Substitutions in an antibody Fv against a MoaD/ThiS family protein

The starting design is an antibody Fv that sits across strands, loops and a helix of a MoaD/ThiS family protein from Actinomycetaceae. All structures here are computed, so every effect on binding is a prediction, not a measurement.

Target: MRITIRYFAAASAAVGTESAVIEVADDSNETVVDLVRRSTDRDIDDLLAASSFLVNEELVDAQATLAQALGASSLSDEAVTSVADRSGIRLDVLPPFAGG

Starting design: VH: EVQLQESGPSLVKPSQTLSLTCSVTGDSVTSAHRSWIRKFPGNKLEYMGYISEYGVRVYHPSLKSRISITRDTSKNQYYLQLNSVTTEDTATYYCARGQLEYWGQGTSVTVSS VL: DIVLTQSPATLSVTPGDSVSLSCRASQSVRSYFHWYQQKSHESPRLLIKYASTRVSGIPSRFSGSGSGTDFTLSINSVETEDFGMYFCQQALRAVTTFGGGTKLEIK

Predicted complex (target, then binder):
């Protein structure tokens, strides 16, 4: 499947783009943070350690797999493929706001 | 049956803009991400960039300053624009779909005075 | 930047021979790795996706193996229609790259 990653604020600057699409294998056990890390050749580990993540607008644990973030046991689950076909899968990278 | 067909000029002068069209039949241009790839003399392939189903555009870093990929859903087409071409942009240009499972026939473009 | 190095650059064989083509990535691409064939005057054709999954319609004499950094495309009993260029691709990153190619030619 393909997913859209959206990089907000400092994440966009660190990666050099506001969004990207990456491939994810149907049997992938990659975590949310793993998916964002591999999307780019840039070193963004410090940014990712400080960031929050949304999957389809729901806050998720960075160490959750994509399937877990979507409430499924596998990316080949019908519930996942239905969401992907109907509205797509978005992964948002939200770095912390500076103190004002 | 999904088909892709490139069209555009075969000869472009240096410093001009190369404009190519990919005409899509058999599915909607928004049903998959749409790529441009080129093959240089000597059989080197370069992935130039894509436009996704949702309009997300991603470009090869070496081309980012002079490339644009756009689409027109009413015509079921997507486009490559490459500004300020040089002889090093001489290549066969391909449009392709998805995980590159469907390719156009390719169009040969020469950049020469 | 992930560099893919294909070897050998040229492989000369007789139809009926079995061959292996190598591709090495400069860093792990896990199994986000694909193989393509391009015959003379044709567009590239996807052969193997995700290192080892043969695309529908591809003959069973083609197989892929490997993960991480070292990948192999095997052709069991090469047929005359198999001669041409073979390219590997990493699909780990949002911006994908190709190897330099291996030319499979008749001896």
């Amino acid at each position: 499947m393909r997913i859209t990653i959206r990089y907000f604020a400092a994440a966009s600057a660190a990666v050099g783009t506001e969004s990207a699409v990456i491939e994810v294998a149907d049997d992938s056990n990659e975590t949310v943070v793993d998916l964002v890390r591999r999307s780019t050749d840039r070193d963004i580990d410090d940014l990712l350690a400080a960031s929050s993540f949304l999957v389809n607008e729901e806050l998720v644990d960075a160490q959750a797999t994509l399937a877990q973030a979507l409430g499924a046991s596998s990316l080949s689950d019908e519930a996942v493929t239905s969401v992907a076909d109907r509205s797509g899968i978005r992964l948002d990278v939200l770095p912390p706001f500076a103190g004002g | 049956e999904v088909q892709l067909q490139e069209s555009g000029p075969s000869l472009v002068k240096p410093s001009q803009t190369l404009s190519l069209t990919c005409s899509v039949t058999g599915d909607s241009v928004t049903s998959a991400h749409r790529s441009w790839i080129r093959k240089f003399p000597g059989n080197k392939l370069e992935y130039m960039g894509y436009i996704s189903e949702y309009g997300v555009r991603v470009y090869h870093p070496s081309l980012k300053s002079r490339i644009s990929i756009t689409r027109d859903t009413s015509k079921n087409q997507y486009y490559l624009q490459l500004n300020s071409v040089t002889t090093e942009d001489t290549a066969t240009y391909y449009c392709a779909r998805g995980q590159l499972e469907y390719w156009g026939q390719g169009t040969s473009v020469t950049v020469s005075s | 930047d992930i560099v893919l190095t294909q070897s050998p650059a040229t492989l000369s064989v007789t139809p009926g021979d079995s061959v292996s083509l190598s591709c090495r990535a400069s860093q792990s691409v896990r199994s986000y790795f694909h193989w393509y064939q391009q015959k003379s005057h044709e567009s590239p054709r996807l052969l193997i996706k995700y290192a080892s999954t043969r695309v529908s319609g591809i003959p069973s004499r083609f197989s892929g193996s490997g993960s991480g950094t070292d990948f192999t495309l095997s052709i069991n009993s090469v047929e005359t229609e198999d001669f041409g260029m073979y390219f590997c691709q990493q699909a780990l990153r949002a911006v994908t790259t190709f190897g330099g190619g291996t030319k499979l030619e008749i001896k």

Binder residues carry H: or L: for the heavy or light chain, target residues have no prefix, and numbering is sequential along each chain. The heavy chain covers Arg2 and Ser19 to Val21, and both chains reach Glu23. The light chain also meets Val24, Ala25, Glu30 and Arg38 to Asp41. Each mutant is made from and compared with the template, the best design so far.

Q: What does L:Tyr32→Trp do?

A: Predicted affinity falls sharply. This CDR-L1 tyrosine lies against Glu23, Val24, Ala25, Glu30 and Arg38, hydrogen bonding to the last two and to the Ala25 backbone. The mutant cannot be placed reliably on the target, perhaps because tryptophan is bulkier and lacks the hydroxyl.

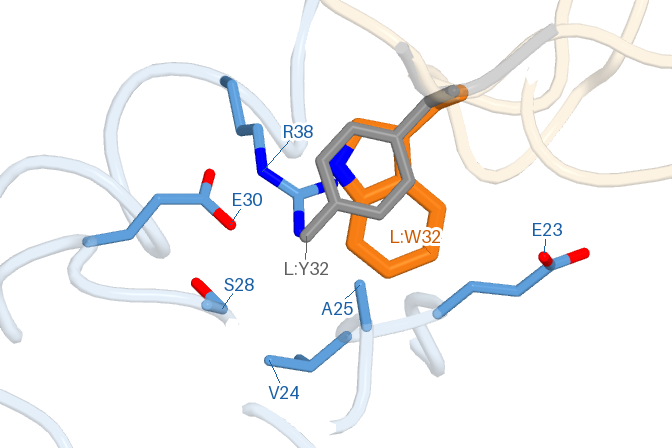
L:Tyr32→Trp overlaid on the template's pose near Glu23, Glu30 and Arg38, with the old side chain gray, the new one orange and target residues blue. Each close-up shows one of several predicted models, with close polar atoms joined by dashes; the text follows the consensus of the predictions, so the two can differ.

Q: How does H:His33→Asp fare?

A: It is predicted to boost binding and becomes the template. The CDR-H1 histidine rests against Arg2. Aspartate keeps that contact and adds a salt bridge, a charge pairing that probably explains the gain. H:Gln99 also comes against Arg2, while L:Arg93 loses its packing with Asp41.

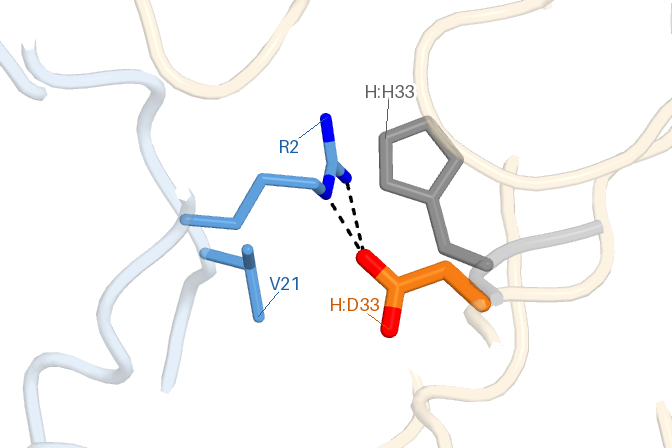
H:His33→Asp beside Arg2 and Val21.

Q: What follows from L:Arg93→Asn?

A: The mutant scores far below the template. In CDR-L3, the arginine hydrogen bonds to the backbones of Arg38 and Thr40 and forms a salt bridge with Asp41. The shorter, neutral asparagine only grazes Arg38. Hydrogen bonds from L:Asp1 to Asp41 and L:Ala94 to Ser39 also vanish, suggesting that this whole edge loosens.

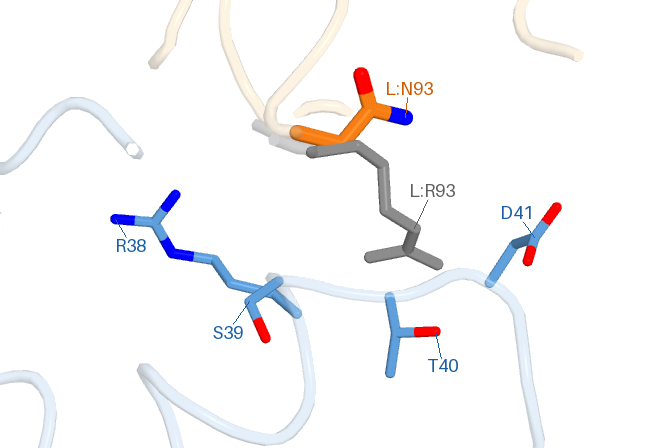
L:Arg93→Asn with Arg38, Ser39, Thr40 and Asp41.

Q: What about L:Ala91→Asp?

A: It is computed to be strongly unfavorable. The small CDR-L3 alanine sits against Glu23, and with aspartate the binding geometry becomes uncertain. Repulsion between neighboring carboxylates is a likely cause.

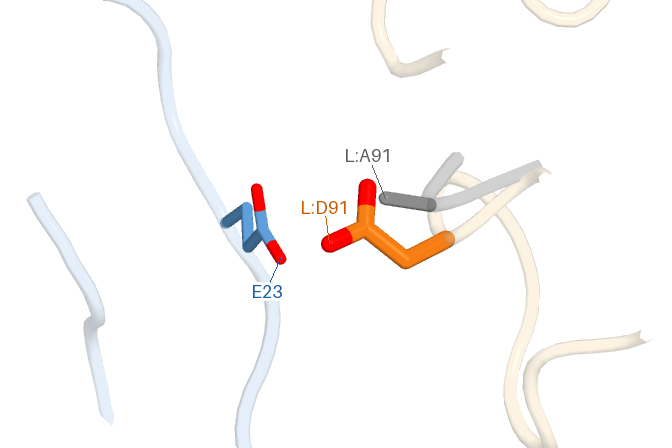
L:Ala91→Asp overlaid on the template's pose beside Glu23.

Q: How does L:Tyr32→Ser compare?

A: Predicted affinity decreases steeply, and no dependable complex emerges. Serine keeps a hydroxyl, but presumably cannot reach Glu30 and Arg38 or replace the ring's broad packing.

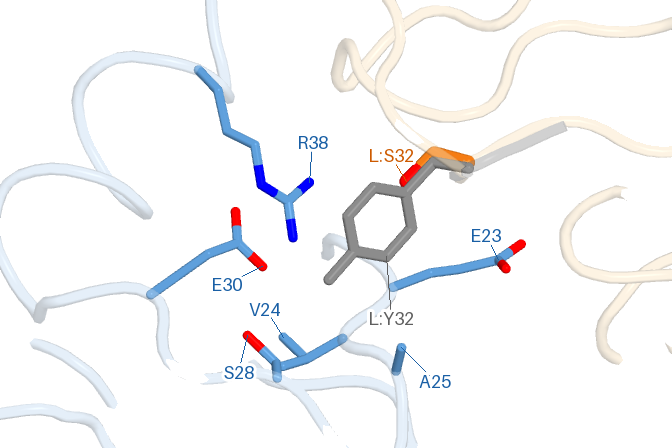
L:Tyr32→Ser overlaid on the template's pose near Ala25, Glu30 and Arg38.

Q: What is the effect of L:His34→Met?

A: It is predicted to diminish binding greatly. The CDR-L1 histidine hydrogen bonds to Glu23, which a methionine side chain cannot do. The mutant's placement is unclear, but leaving that carboxylate short of a partner may be the cost.

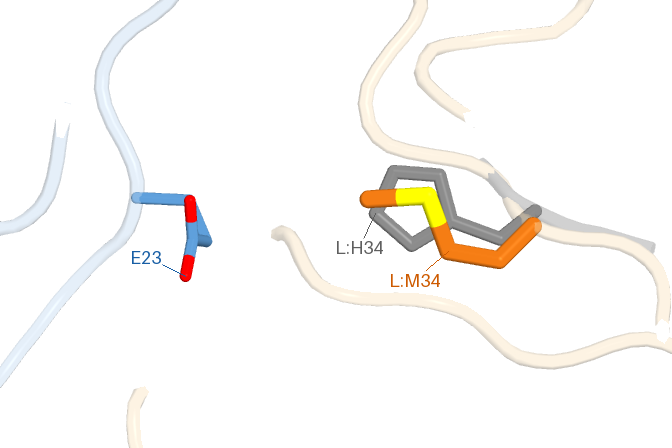
L:His34→Met next to Glu23.

Q: What happens with H:Tyr54→Val?

A: Predicted affinity is about unchanged, and the template stays. The CDR-H2 tyrosine lies against Ser87 and Gly88 and hydrogen bonds to their backbones, whereas valine just brushes Thr4. The tyrosine's contacts apparently bring little net benefit.

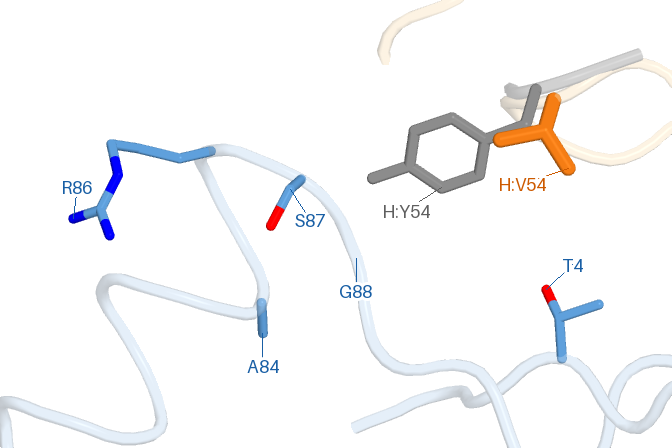
H:Tyr54→Val with Thr4, Ser87 and Gly88.

Q: And H:Tyr50→Trp?

A: It scores about level with the template and is not kept. Tryptophan gives up this CDR-H2 tyrosine's hydrogen bond to the Val21 backbone, but still covers Val21 and reaches Arg2. Among other shifts, the H:Gly98 backbone gains a hydrogen bond to Arg2 as H:Gln99 loses contact with it. The gains and losses may cancel.

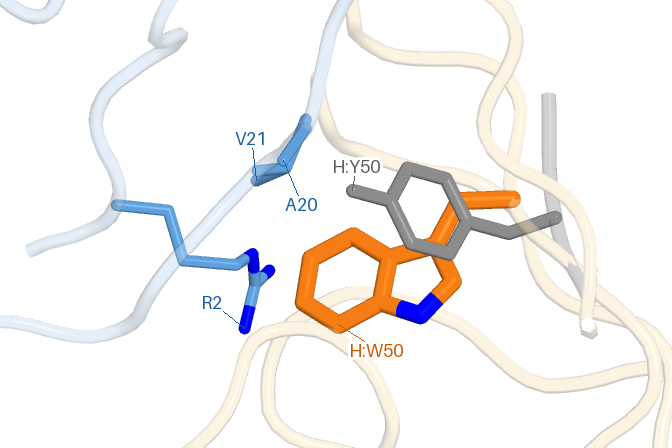
H:Tyr50→Trp near Arg2, Ala20 and Val21.

Q: Where does L:Tyr32→Lys land?

A: It scores far below the template, with no trustworthy binding mode. Lysine could in principle pair with Glu23 or Glu30, yet it fares poorly, as tryptophan and serine do. The site seems to need tyrosine's particular combination of ring and hydroxyl.

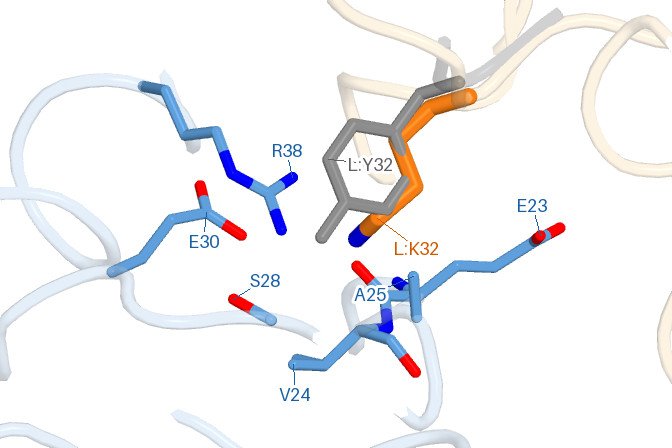
L:Tyr32→Lys overlaid on the template's pose near Glu23, Glu30 and Arg38.

Q: What does L:Arg93→Ser do?

A: Predicted affinity falls a long way, and the mutant's position on the target is unresolved. Like asparagine, serine lacks the length and positive charge that probably let arginine engage both Asp41 and the nearby backbone.

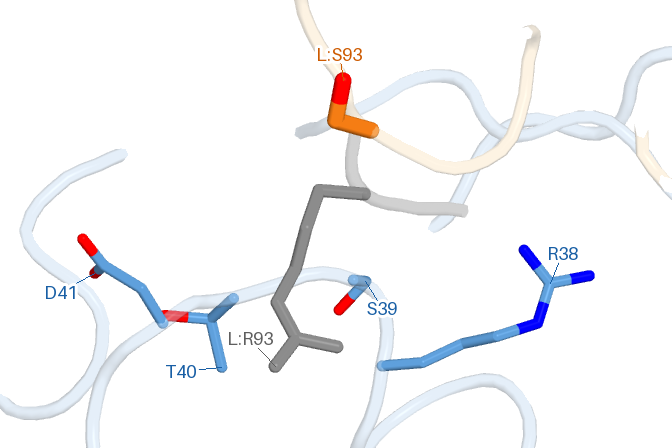
L:Arg93→Ser beside the stretch from Arg38 to Asp41.

Q: How does H:Ser52→Tyr fare?

A: The substitution is computed to be highly unfavorable. The CDR-H2 serine scarcely meets Val21, while tyrosine packs against it. The contacts do not explain the loss, though a large ring might strain the loop.

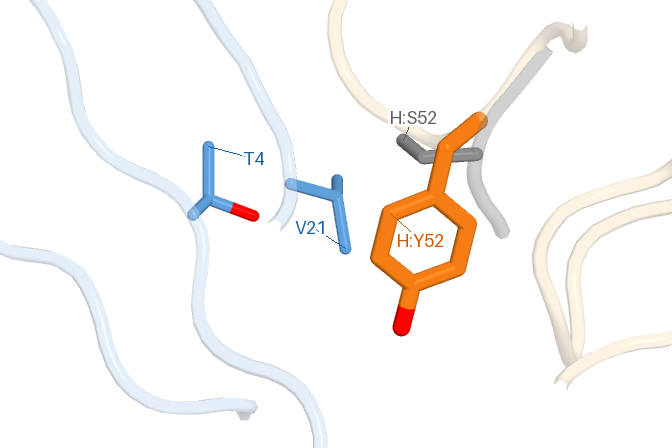
H:Ser52→Tyr with Thr4 and Val21.

Q: What comes of L:His34→Gly?

A: Predicted affinity decreases greatly, and the complex cannot be modeled with confidence. Glycine has no side chain to bond with Glu23. Since methionine also does badly, the missing polar partner is a likelier cause than lost bulk alone.

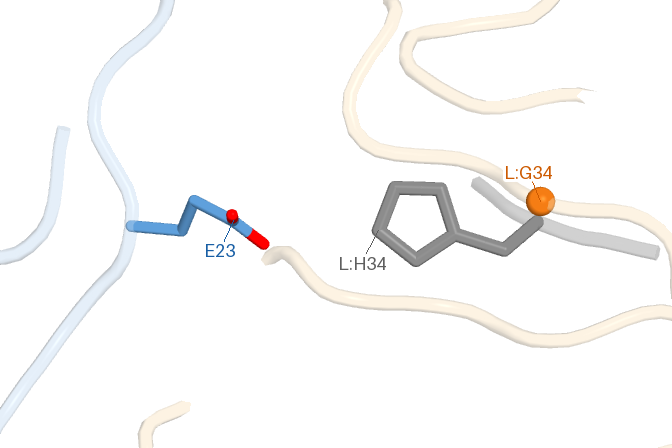
L:His34→Gly next to Glu23.

Q: What about L:Arg30→Lys?

A: It is computed to be roughly neutral, so arginine stays in this CDR-L1 position. Lysine loses the packing against Glu30 but keeps the salt bridge, and both side chains lie near the like charge of Arg38. The charge may matter more than the shape.

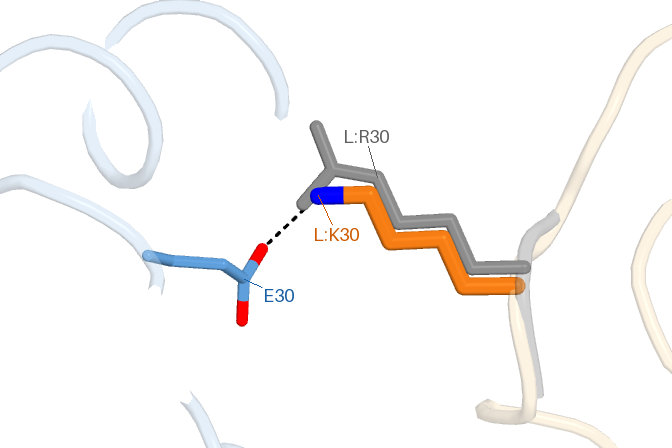
L:Arg30→Lys beside Glu30.

Q: What is the effect of L:Ala94→Leu?

A: It is predicted to diminish binding severely. This CDR-L3 alanine shares a backbone-to-backbone hydrogen bond with Ser39, and the leucine mutant finds no reliable fit. Such a close approach may leave little room for a larger side chain.

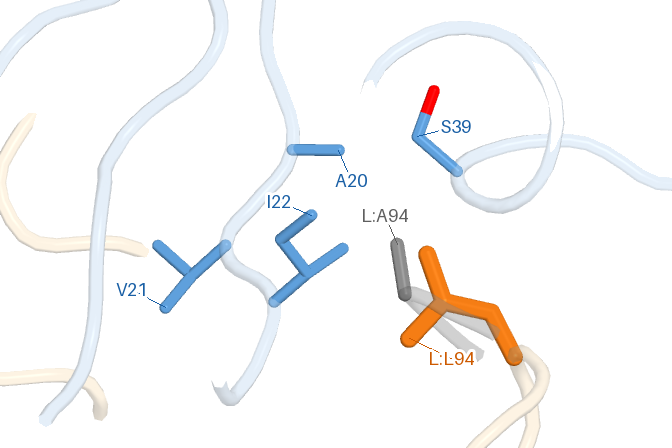
L:Ala94→Leu with Ala20, Val21, Ile22 and Ser39.

Q: How does L:Leu92→Phe compare?

A: Predicted affinity rises sharply, and this mutant becomes the template. Both residues lie against Arg38 and hydrogen bond to it through the CDR-L3 backbone. Elsewhere, L:Arg93 regains its packing with Asp41 and L:Tyr50 loses a hydrogen bond to Glu23. These changes do not clearly explain so large a gain, but the aromatic ring may offer Arg38 a cation–π interaction.

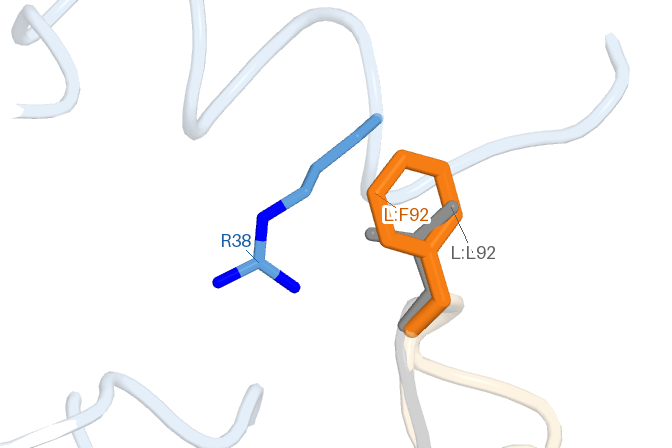
L:Leu92→Phe next to Arg38.

Q: What happens with L:Val95→Leu?

A: Predicted affinity holds about steady, and the substitution is not kept. Neither side chain makes lasting contact with the target from this CDR-L3 position. L:Tyr50 recovers its hydrogen bond to Glu23, while L:Ala91 loses its packing there.

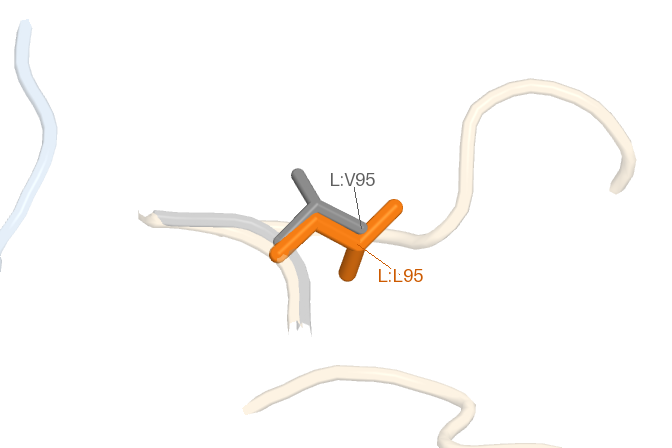
L:Val95→Leu, with no target residue near enough to draw.

The best design overall carries H:His33→Asp and L:Leu92→Phe. It scores far above the starting design, and its interface is predicted with confidence.

Final design: VH: EVQLQESGPSLVKPSQTLSLTCSVTGDSVTSADRSWIRKFPGNKLEYMGYISEYGVRVYHPSLKSRISITRDTSKNQYYLQLNSVTTEDTATYYCARGQLEYWGQGTSVTVSS VL: DIVLTQSPATLSVTPGDSVSLSCRASQSVRSYFHWYQQKSHESPRLLIKYASTRVSGIPSRFSGSGSGTDFTLSINSVETEDFGMYFCQQAFRAVTTFGGGTKLEIK

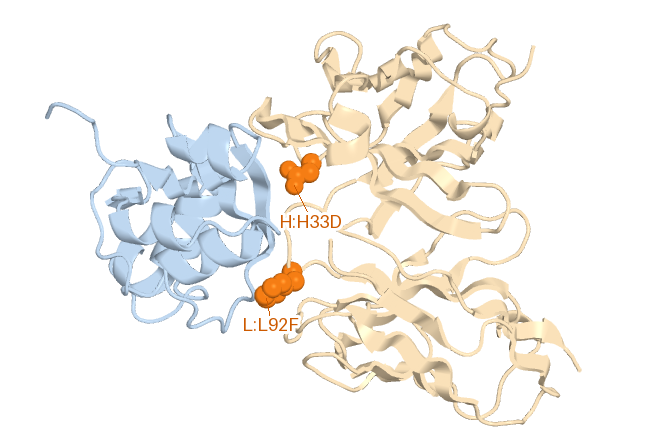
The final complex, with the target pale blue, the binder pale orange and the side chains of H:Asp33 and L:Phe92 as orange spheres.

Against this target, the predictions favor suitable partners for two arginines: an acidic side chain, H:Asp33, for Arg2, and an aromatic one, L:Phe92, for Arg38. They also favor preserving the light chain's polar network, with the ring and hydroxyl of L:Tyr32 at Glu30 and Arg38, L:His34 hydrogen bonding to Glu23, and the long, positive L:Arg93 reaching Asp41 and the adjacent backbone.

Small residues are preferred at L:Ala91, L:Ala94 and H:Ser52, although each is compared with only one alternative. There is latitude for lysine at L:Arg30, tryptophan at H:Tyr50, valine at H:Tyr54 and leucine at L:Val95. The predictions argue against placing an acid beside Glu23, adding bulk at L:Ala94 or H:Ser52, and replacing L:Tyr32, L:His34 or L:Arg93.